Designing an antibody against a HigA family antidote protein

The target is a bacterial addiction module antidote protein of the HigA family: MGVSRRTVNEVCTGKRTVTVETALMLAKVFDNTPDFWLNLQRRNDIWNVFHIPEKKARIDKARPLRDAFAGV

The starting antibody Fv, with its heavy chain (HC) and light chain (LC) each numbered sequentially: VH: QVQLVQSGGGVVQPRRSLRLSCAASGFTFSSYGMHWVRQAPGKGLEWVAVIYDNGINKYYADSVKGRFTVSRDNSKNTLYLQMNSLRAEDTSVYYCAREMKVTGSSGGFVLALDTWGQGTLVTVSS VL: QPVLTQPPSASGSPGQRVTISCSGSSSAFAAVAVNWYQQLPGTAPKLLIYSNNKRPSGVPDRFSGSKSGTSASLAISGLQSEDEAVYYCAAPGSNNPNEVVFGGGTKLTVL

Modelled complex:
């Protein structure tokens, strides 16, 4: 099997980072898509970013491109 | 007690719009992902959409993508579903549901819906 | 995209044990946990089993779940007339784990 049960459990609980290489390998092993594994990682990353106050504050300062043109 | 109370259903004509509401109480609404699930008369359950606590992370079923918008107002503890360009096949009871917080698993990734609203009927009929 | 297949119906007599199966793609099924929902007539679904075999608070221990290989199973022991309901299995989507896929449902009749 090219992937341990511990690795899968750690990915599913957010304890292990899913790289693109790992996502491709897991998709082959489980016969699902790399997107499943990458979206699992994305889920964790987005949650972590919004729960770090200084990172959230930087995101909250971003403005839509439409607003940048409206000021002309 | 954890509770989801729904409103906003009714009978509408095709290509019209309707907004559903789901009011939460008994838990910290702003810390939970929230889902919409529908059920056509006499049929099974179909997942529709999810919105996470940040109000930005949203996903939709292909059948509603581009027509429905999920949103939330954490200050009012309320979840919404804006349904545009309604079709006859959108006729269903619509449920809101809370995503369970799960901290461990050895049997695969867990996504469970632990609390459900009472459902609201949307009928799309000419 | 994954299809969760359930028998459309099941039946049992009071006091008996009944099982309801749920099957999906063989390998992909190992990446996701199966949940079970009970829907009594005219009511909203209720979470019955999560994480393959765990019961939420308030669900009696006569309801149990298991998952092995390509299938999952809900077992109801000591069958009671109030168990007459539609039972759905569910799992995260195969492309996006934030999405939910439901089985077609199994209508349980208590004879």

Every structure and change in binding here is computed rather than measured.

Is the binder with HC S105N and LC S94N predicted to be weaker or stronger? Neither. HC 105, in CDR-H3, only grazes target N9 and T13 with either side chain. LC 94, in CDR-L3, keeps its hydrogen bond to target T33, probably because that bond uses its backbone. The starting design remains the parent, the design on which the next variant is built.

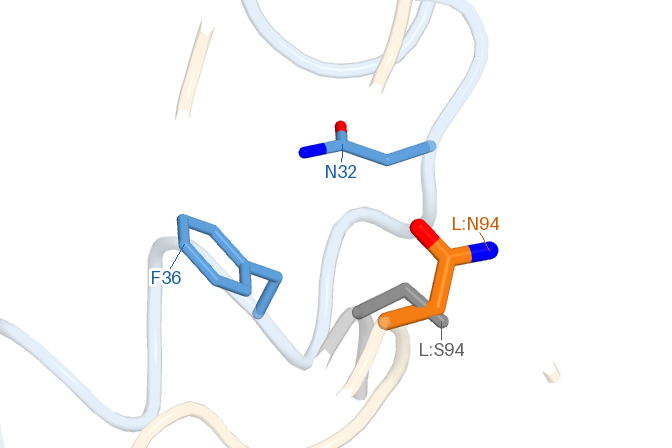
LC S94N near target N32 and F36, with the old side chain gray, the new one orange and target residues blue. In every panel, a dashed line is a polar contact in that particular model; the discussion ignores those that don't recur across predictions.

Does the LC A31I/N95K/P97L variant gain or lose predicted affinity? It loses a great deal. In the parent, LC A31 sits against target F30, F36 and W37, LC N95 hydrogen-bonds to target T33, F36 and N39, and LC P97 rests on target F36, N39 and L40. Larger side chains may crowd this patch, but the variant cannot be placed reliably.

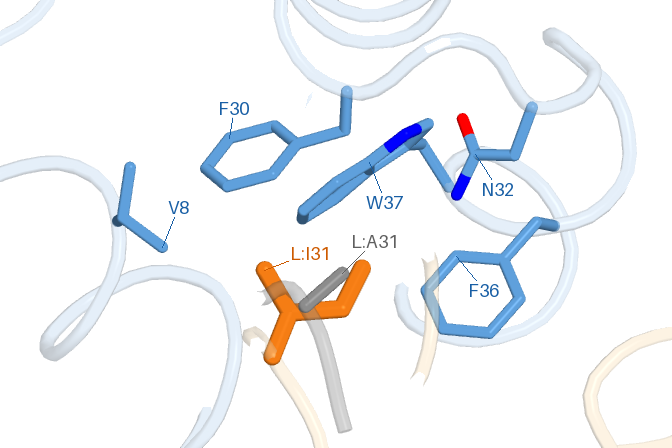
LC A31I beside target V8, F30, N32, F36 and W37.

Is HC N54L with LC A28F/S94D a good or bad idea for binding? A bad one; predicted binding drops. HC N54 lies against target F50 in the parent, while the backbones of LC A28 and S94 bond to target F30 and T33. The variant's position is uncertain, so its contacts cannot explain the loss.

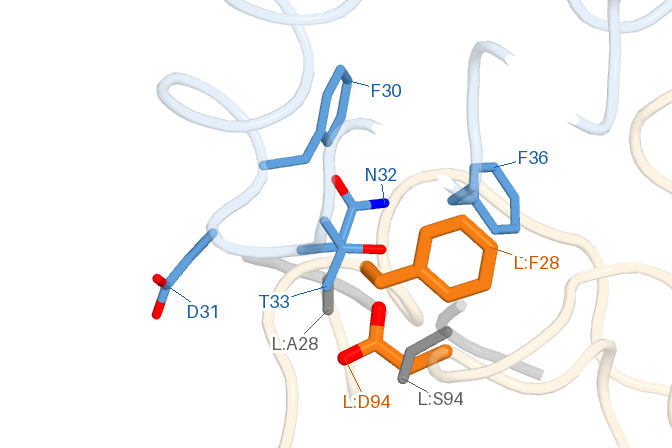
LC A28F/S94D, overlaid on the parent's pose, near target F30, N32, T33 and F36.

How does HC S105T/G107S with LC P97M stack up against the parent? Behind it in predicted binding. The two HC positions hardly reach the target, whereas LC P97 has real contacts to lose. Trading its rigid ring for flexible methionine may loosen CDR-L3, though no dependable model of the complex supports this.

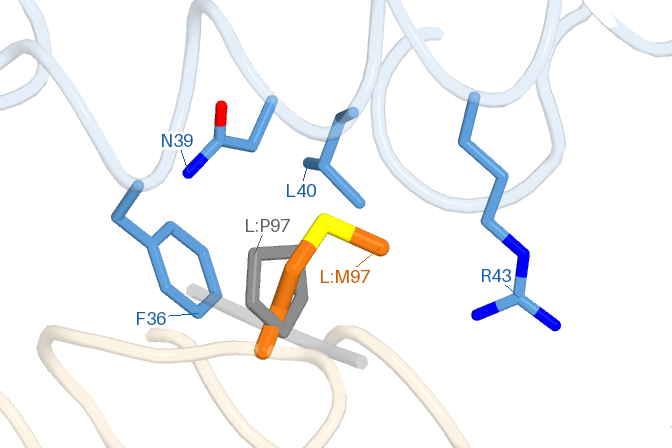
LC P97M with target F36, N39, L40 and R43.

True or false: HC D53T with LC N95L is predicted to bind less tightly than the parent? True. HC D53 only brushes target H51, but LC N95 makes hydrogen bonds, and leucine cannot replace the side-chain one to target T33. That is a possible cause, though the binding arrangement is unresolved.

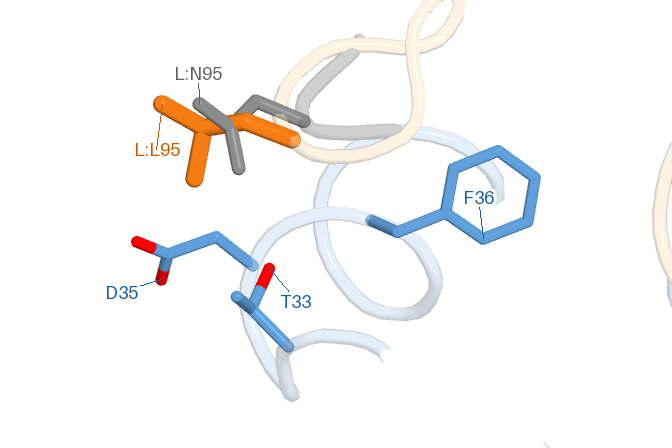
LC N95L near target T33, D35 and F36.

Weaker or stronger in the prediction: HC T103L/F109Y with LC G93R? Much weaker. In the parent, HC F109 nestles against target C12, L40 and R43, HC T103 has no lasting contact, and LC G93 skims target F36. Arginine might be too bulky in place of that glycine, but without a trustworthy structure the cause stays open.

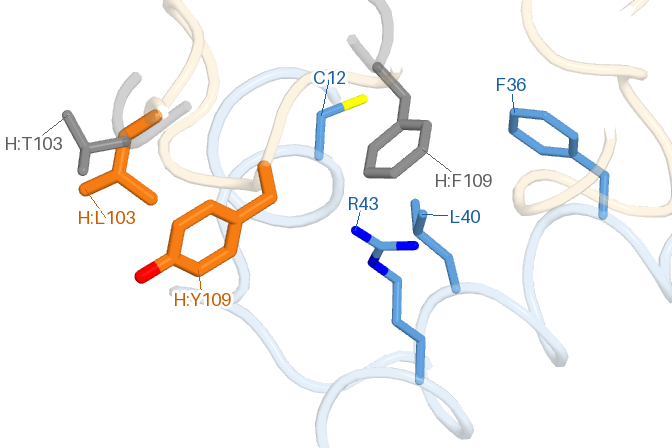
HC T103L/F109Y, overlaid on the parent's pose, with target C12, F36, L40 and R43.

Does HC D53S/G108Y gain or lose predicted affinity? It gains, and becomes the parent. The new contacts are faint: HC S53 brushes target W47 as well as H51, and HC Y108 brushes target T13 as well as C12. Elsewhere, HC Y52 gains contact with target I46, HC K101 meets target W47, and the LC S94 backbone bonds to target N32. HC Y52 and LC N95 lose hydrogen bonds to target R43 and T33, and LC A30 leaves target F30. The gain may come from this resettling, and neither substitution can be credited alone.

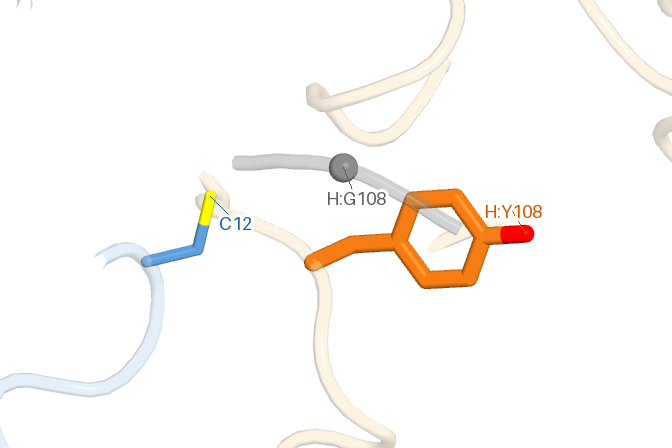
HC G108Y beside target C12.

Good idea or bad idea: HC Y108N with LC V32P/G93D? Bad; predicted binding falls sharply. HC Y108 lightly touches the target in the parent, LC V32 leans on target F36, and LC G93 grazes it. Proline could distort CDR-L1, and aspartate would put a charge near an aromatic ring, but no clear pose emerges to test either idea.

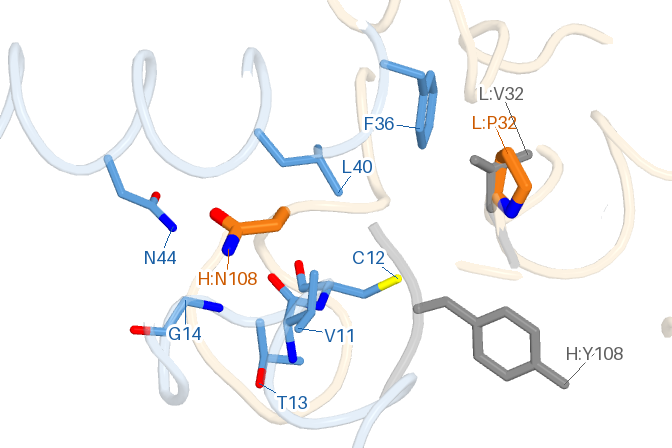
HC Y108N and LC V32P, overlaid on the parent's pose, near target C12, T13, F36 and L40.

Where does HC K101R with LC S94L stand against the parent? Far behind in predicted binding. HC K101 lies on target W47, and LC S94 bonds to target N32 through its backbone. Arginine keeps the charge and leucine keeps the backbone, so the old contacts do not explain the drop, and the new ones cannot be trusted.

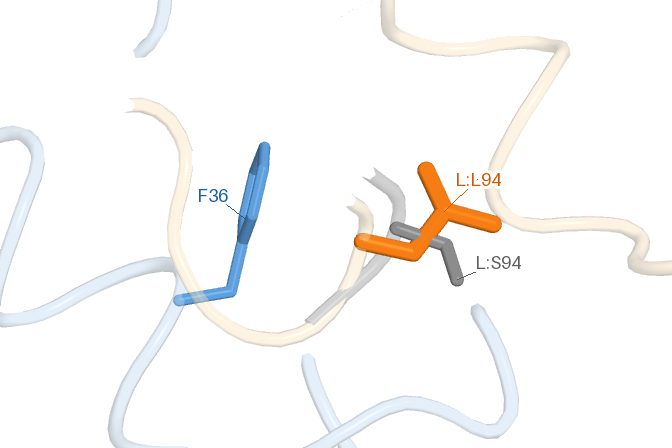
LC S94L near target F36.

True or false: HC Y52L/F109R with LC A31Q is expected to bind less tightly? True, by a wide margin. The variant removes both the HC Y52 and F109 rings from target R43, and puts a longer, polar residue where LC A31 meets target F30 and W37. The new arginine may also repel target R43, although the modelled placement is unreliable.

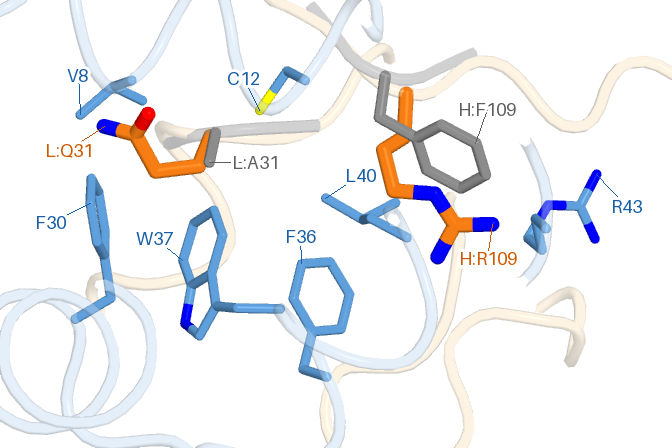
LC A31Q and HC F109R, overlaid on the parent's pose, with target F30, F36, W37, L40 and R43.

Is the binder with HC G33F/K101R and LC A28L predicted to be weaker or stronger? Stronger, and it becomes the parent. HC 33, in CDR-H1, goes from no stable contact to a ring lying against target R43, I46 and W47. HC R101 reaches target H51 as well as W47. LC L28, in CDR-L1, trades a backbone bond to target F30 and contact with N32 for packing against target F30, F36 and W37. HC S31 and S53 also engage target H51 and F50, while LC V32 leaves target F36 and LC S27 and N95 lose hydrogen bonds. Covering both aromatic patches plausibly drives the gain, though no substitution is isolated. HC K101R, also present in an earlier loser, is evidently acceptable in this company.

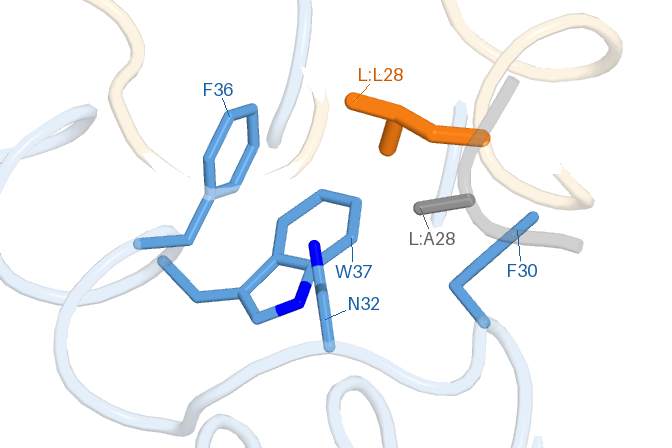
LC A28L with target F30, N32, F36 and W37.

Does HC F33E/S53Y gain or lose modelled affinity? It loses. HC Y53 adds contact with target I46 and W47 and bonds to the I46 backbone. But HC E33 only grazes target W47 and forms no salt bridge with R43, while HC S31 and N54 lose target H51 and F50. The tyrosine apparently cannot make up for these losses.

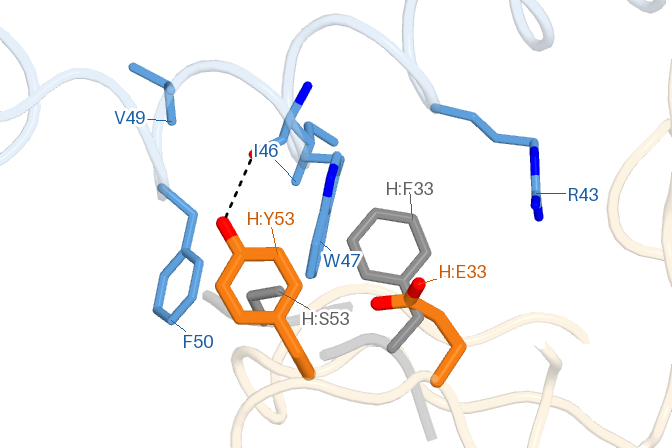
HC F33E/S53Y with target R43, I46, W47 and F50.

Is HC Y52F/F109Y with LC S94V good or bad for binding? Neither, really; predicted binding holds steady. HC F52 still lies on target R43 and I46, suggesting that the ring matters more than the hydroxyl. HC Y109 keeps the old contacts, adds target F36 and hydrogen-bonds to R43, so tyrosine can fit here. LC V94 retains the backbone bond to target N32. The parent stays.

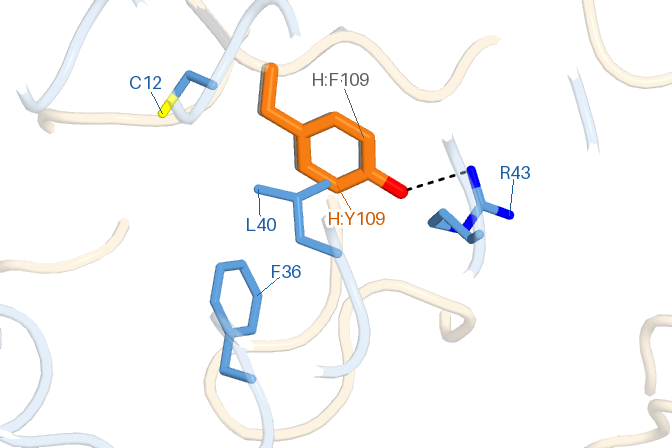
HC F109Y with target C12, F36, L40 and R43.

How does HC F33Y with LC S94Y/N96D compare with the parent? Roughly level in predicted binding, so it is not carried forward. HC Y33 keeps the ring's packing and bonds to the backbone of target R43 and W47. LC Y94 adds contacts with target D31 and N32, while LC 96 still only skims target F36. The added hydrogen bonds may merely repay the cost of displacing water.

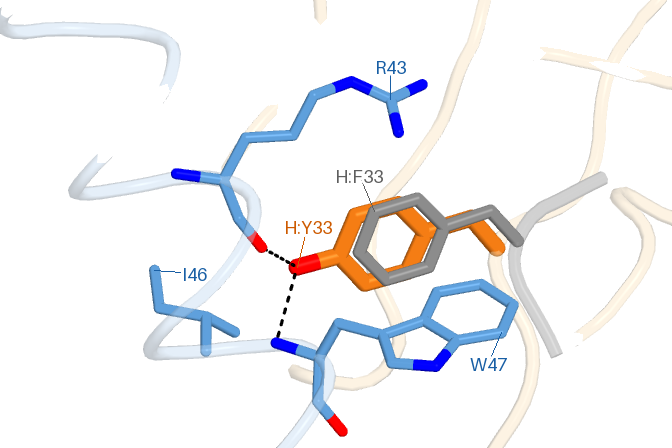
HC F33Y with target R43, I46 and W47.

True or false: HC F33I/L111E with LC P97D binds less tightly in the prediction? True, and far less. All three original residues contact target R43. Acids might seem natural partners for it, but they replace nonpolar side chains, including the proline on target F36 and L40, and HC 33 loses its ring. Lost packing is a plausible cause, though the complex is too uncertain to confirm it.

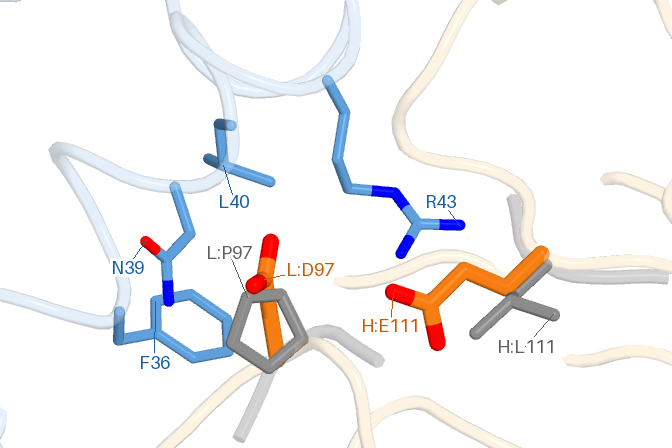
LC P97D and HC L111E with target F36, N39, L40 and R43.

Is HC H35R/F109P expected to be weaker or stronger? Much weaker. HC H35 just reaches target R43, and arginine there brings two positive charges close together. HC P109 keeps target L40 but loses C12 and R43, and LC N98 loses its hydrogen bond to R43. Repulsion and lost packing probably both contribute.

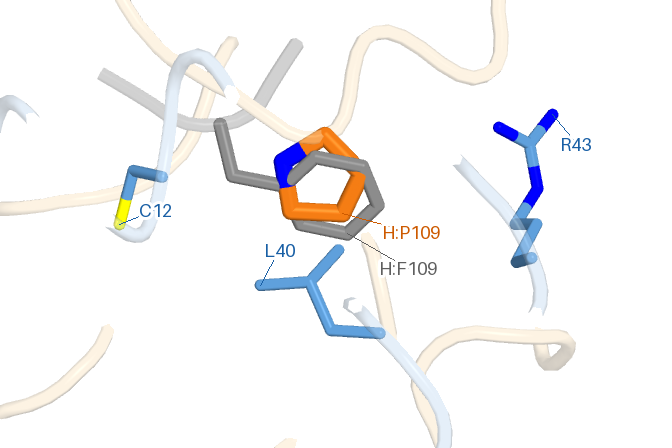
HC F109P with target C12, L40 and R43.

Does HC Y52V/Y108F with LC P97I gain or lose predicted affinity? It loses heavily. HC V52 still touches target I46 but no longer R43. LC I97 keeps the proline's packing but drops its backbone bond to target R43, while HC F108 remains peripheral. The loss of support around R43 is the likeliest explanation.

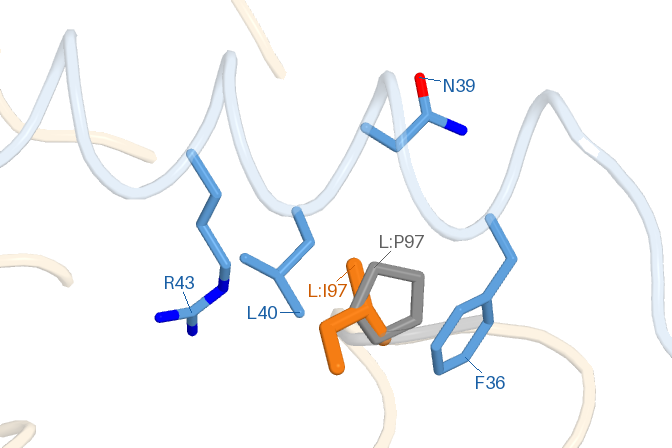
LC P97I with target F36, N39, L40 and R43.

Good or bad for binding: HC S31E with LC G93A/S94E? Neither; predicted binding is about the same. HC E31 keeps its contact and backbone bond with target H51, LC E94 keeps its backbone bond to target N32, and LC A93 still grazes target F36. Backbone bonds can survive a change of side chain, which may explain the tolerance. The parent is retained.

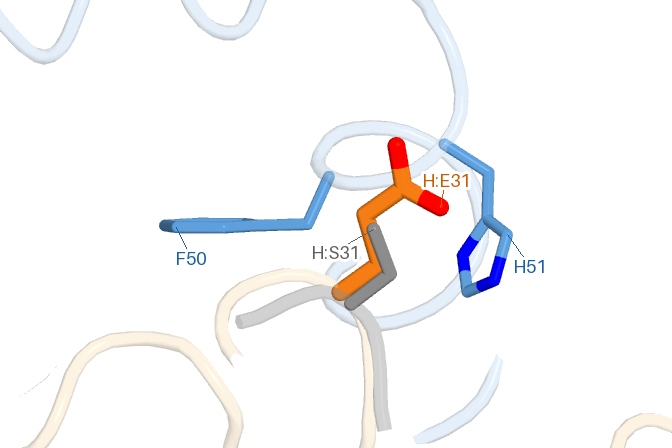
HC S31E beside target F50 and H51.

Which design comes out best? The one carrying HC G33F/D53S/K101R/G108Y and LC A28L, predicted to bind far better than the start, with moderate confidence in its interface: VH: QVQLVQSGGGVVQPRRSLRLSCAASGFTFSSYFMHWVRQAPGKGLEWVAVIYSNGINKYYADSVKGRFTVSRDNSKNTLYLQMNSLRAEDTSVYYCAREMRVTGSSGYFVLALDTWGQGTLVTVSS VL: QPVLTQPPSASGSPGQRVTISCSGSSSLFAAVAVNWYQQLPGTAPKLLIYSNNKRPSGVPDRFSGSKSGTSASLAISGLQSEDEAVYYCAAPGSNNPNEVVFGGGTKLTVL

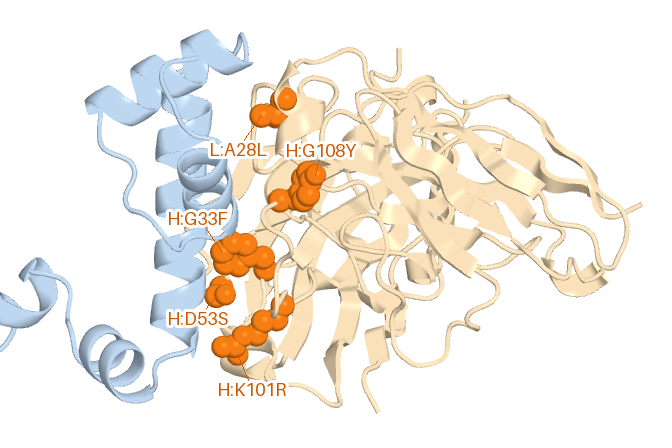
The final complex, with the target pale blue, the binder pale orange and the changed side chains as orange spheres.

What does this target want from a binder? The predictions favor surrounding target R43 with aromatic rings at HC 33, 52 and 109, where phenylalanine and tyrosine both serve, together with HC L111, a salt bridge from HC E99, and hydrogen bonds from LC N98 and the LC P97 backbone. They also favor covering two aromatic patches: target F30, F36 and W37 with leucine at LC 28 beside a small LC A31, and target W47, F50 and H51 with HC F33, R101, S53, N54 and S31. HC 31 and LC 94 bond through their backbones and leave some freedom, though not every variant at LC 94 holds up.

The predictions argue against removing those rings, placing positive charge beside target R43, and swapping nonpolar contacts for acids. Every variant replacing LC N95 or P97 also falls behind. Since all substitutions come in combinations, these preferences at single positions remain inferences.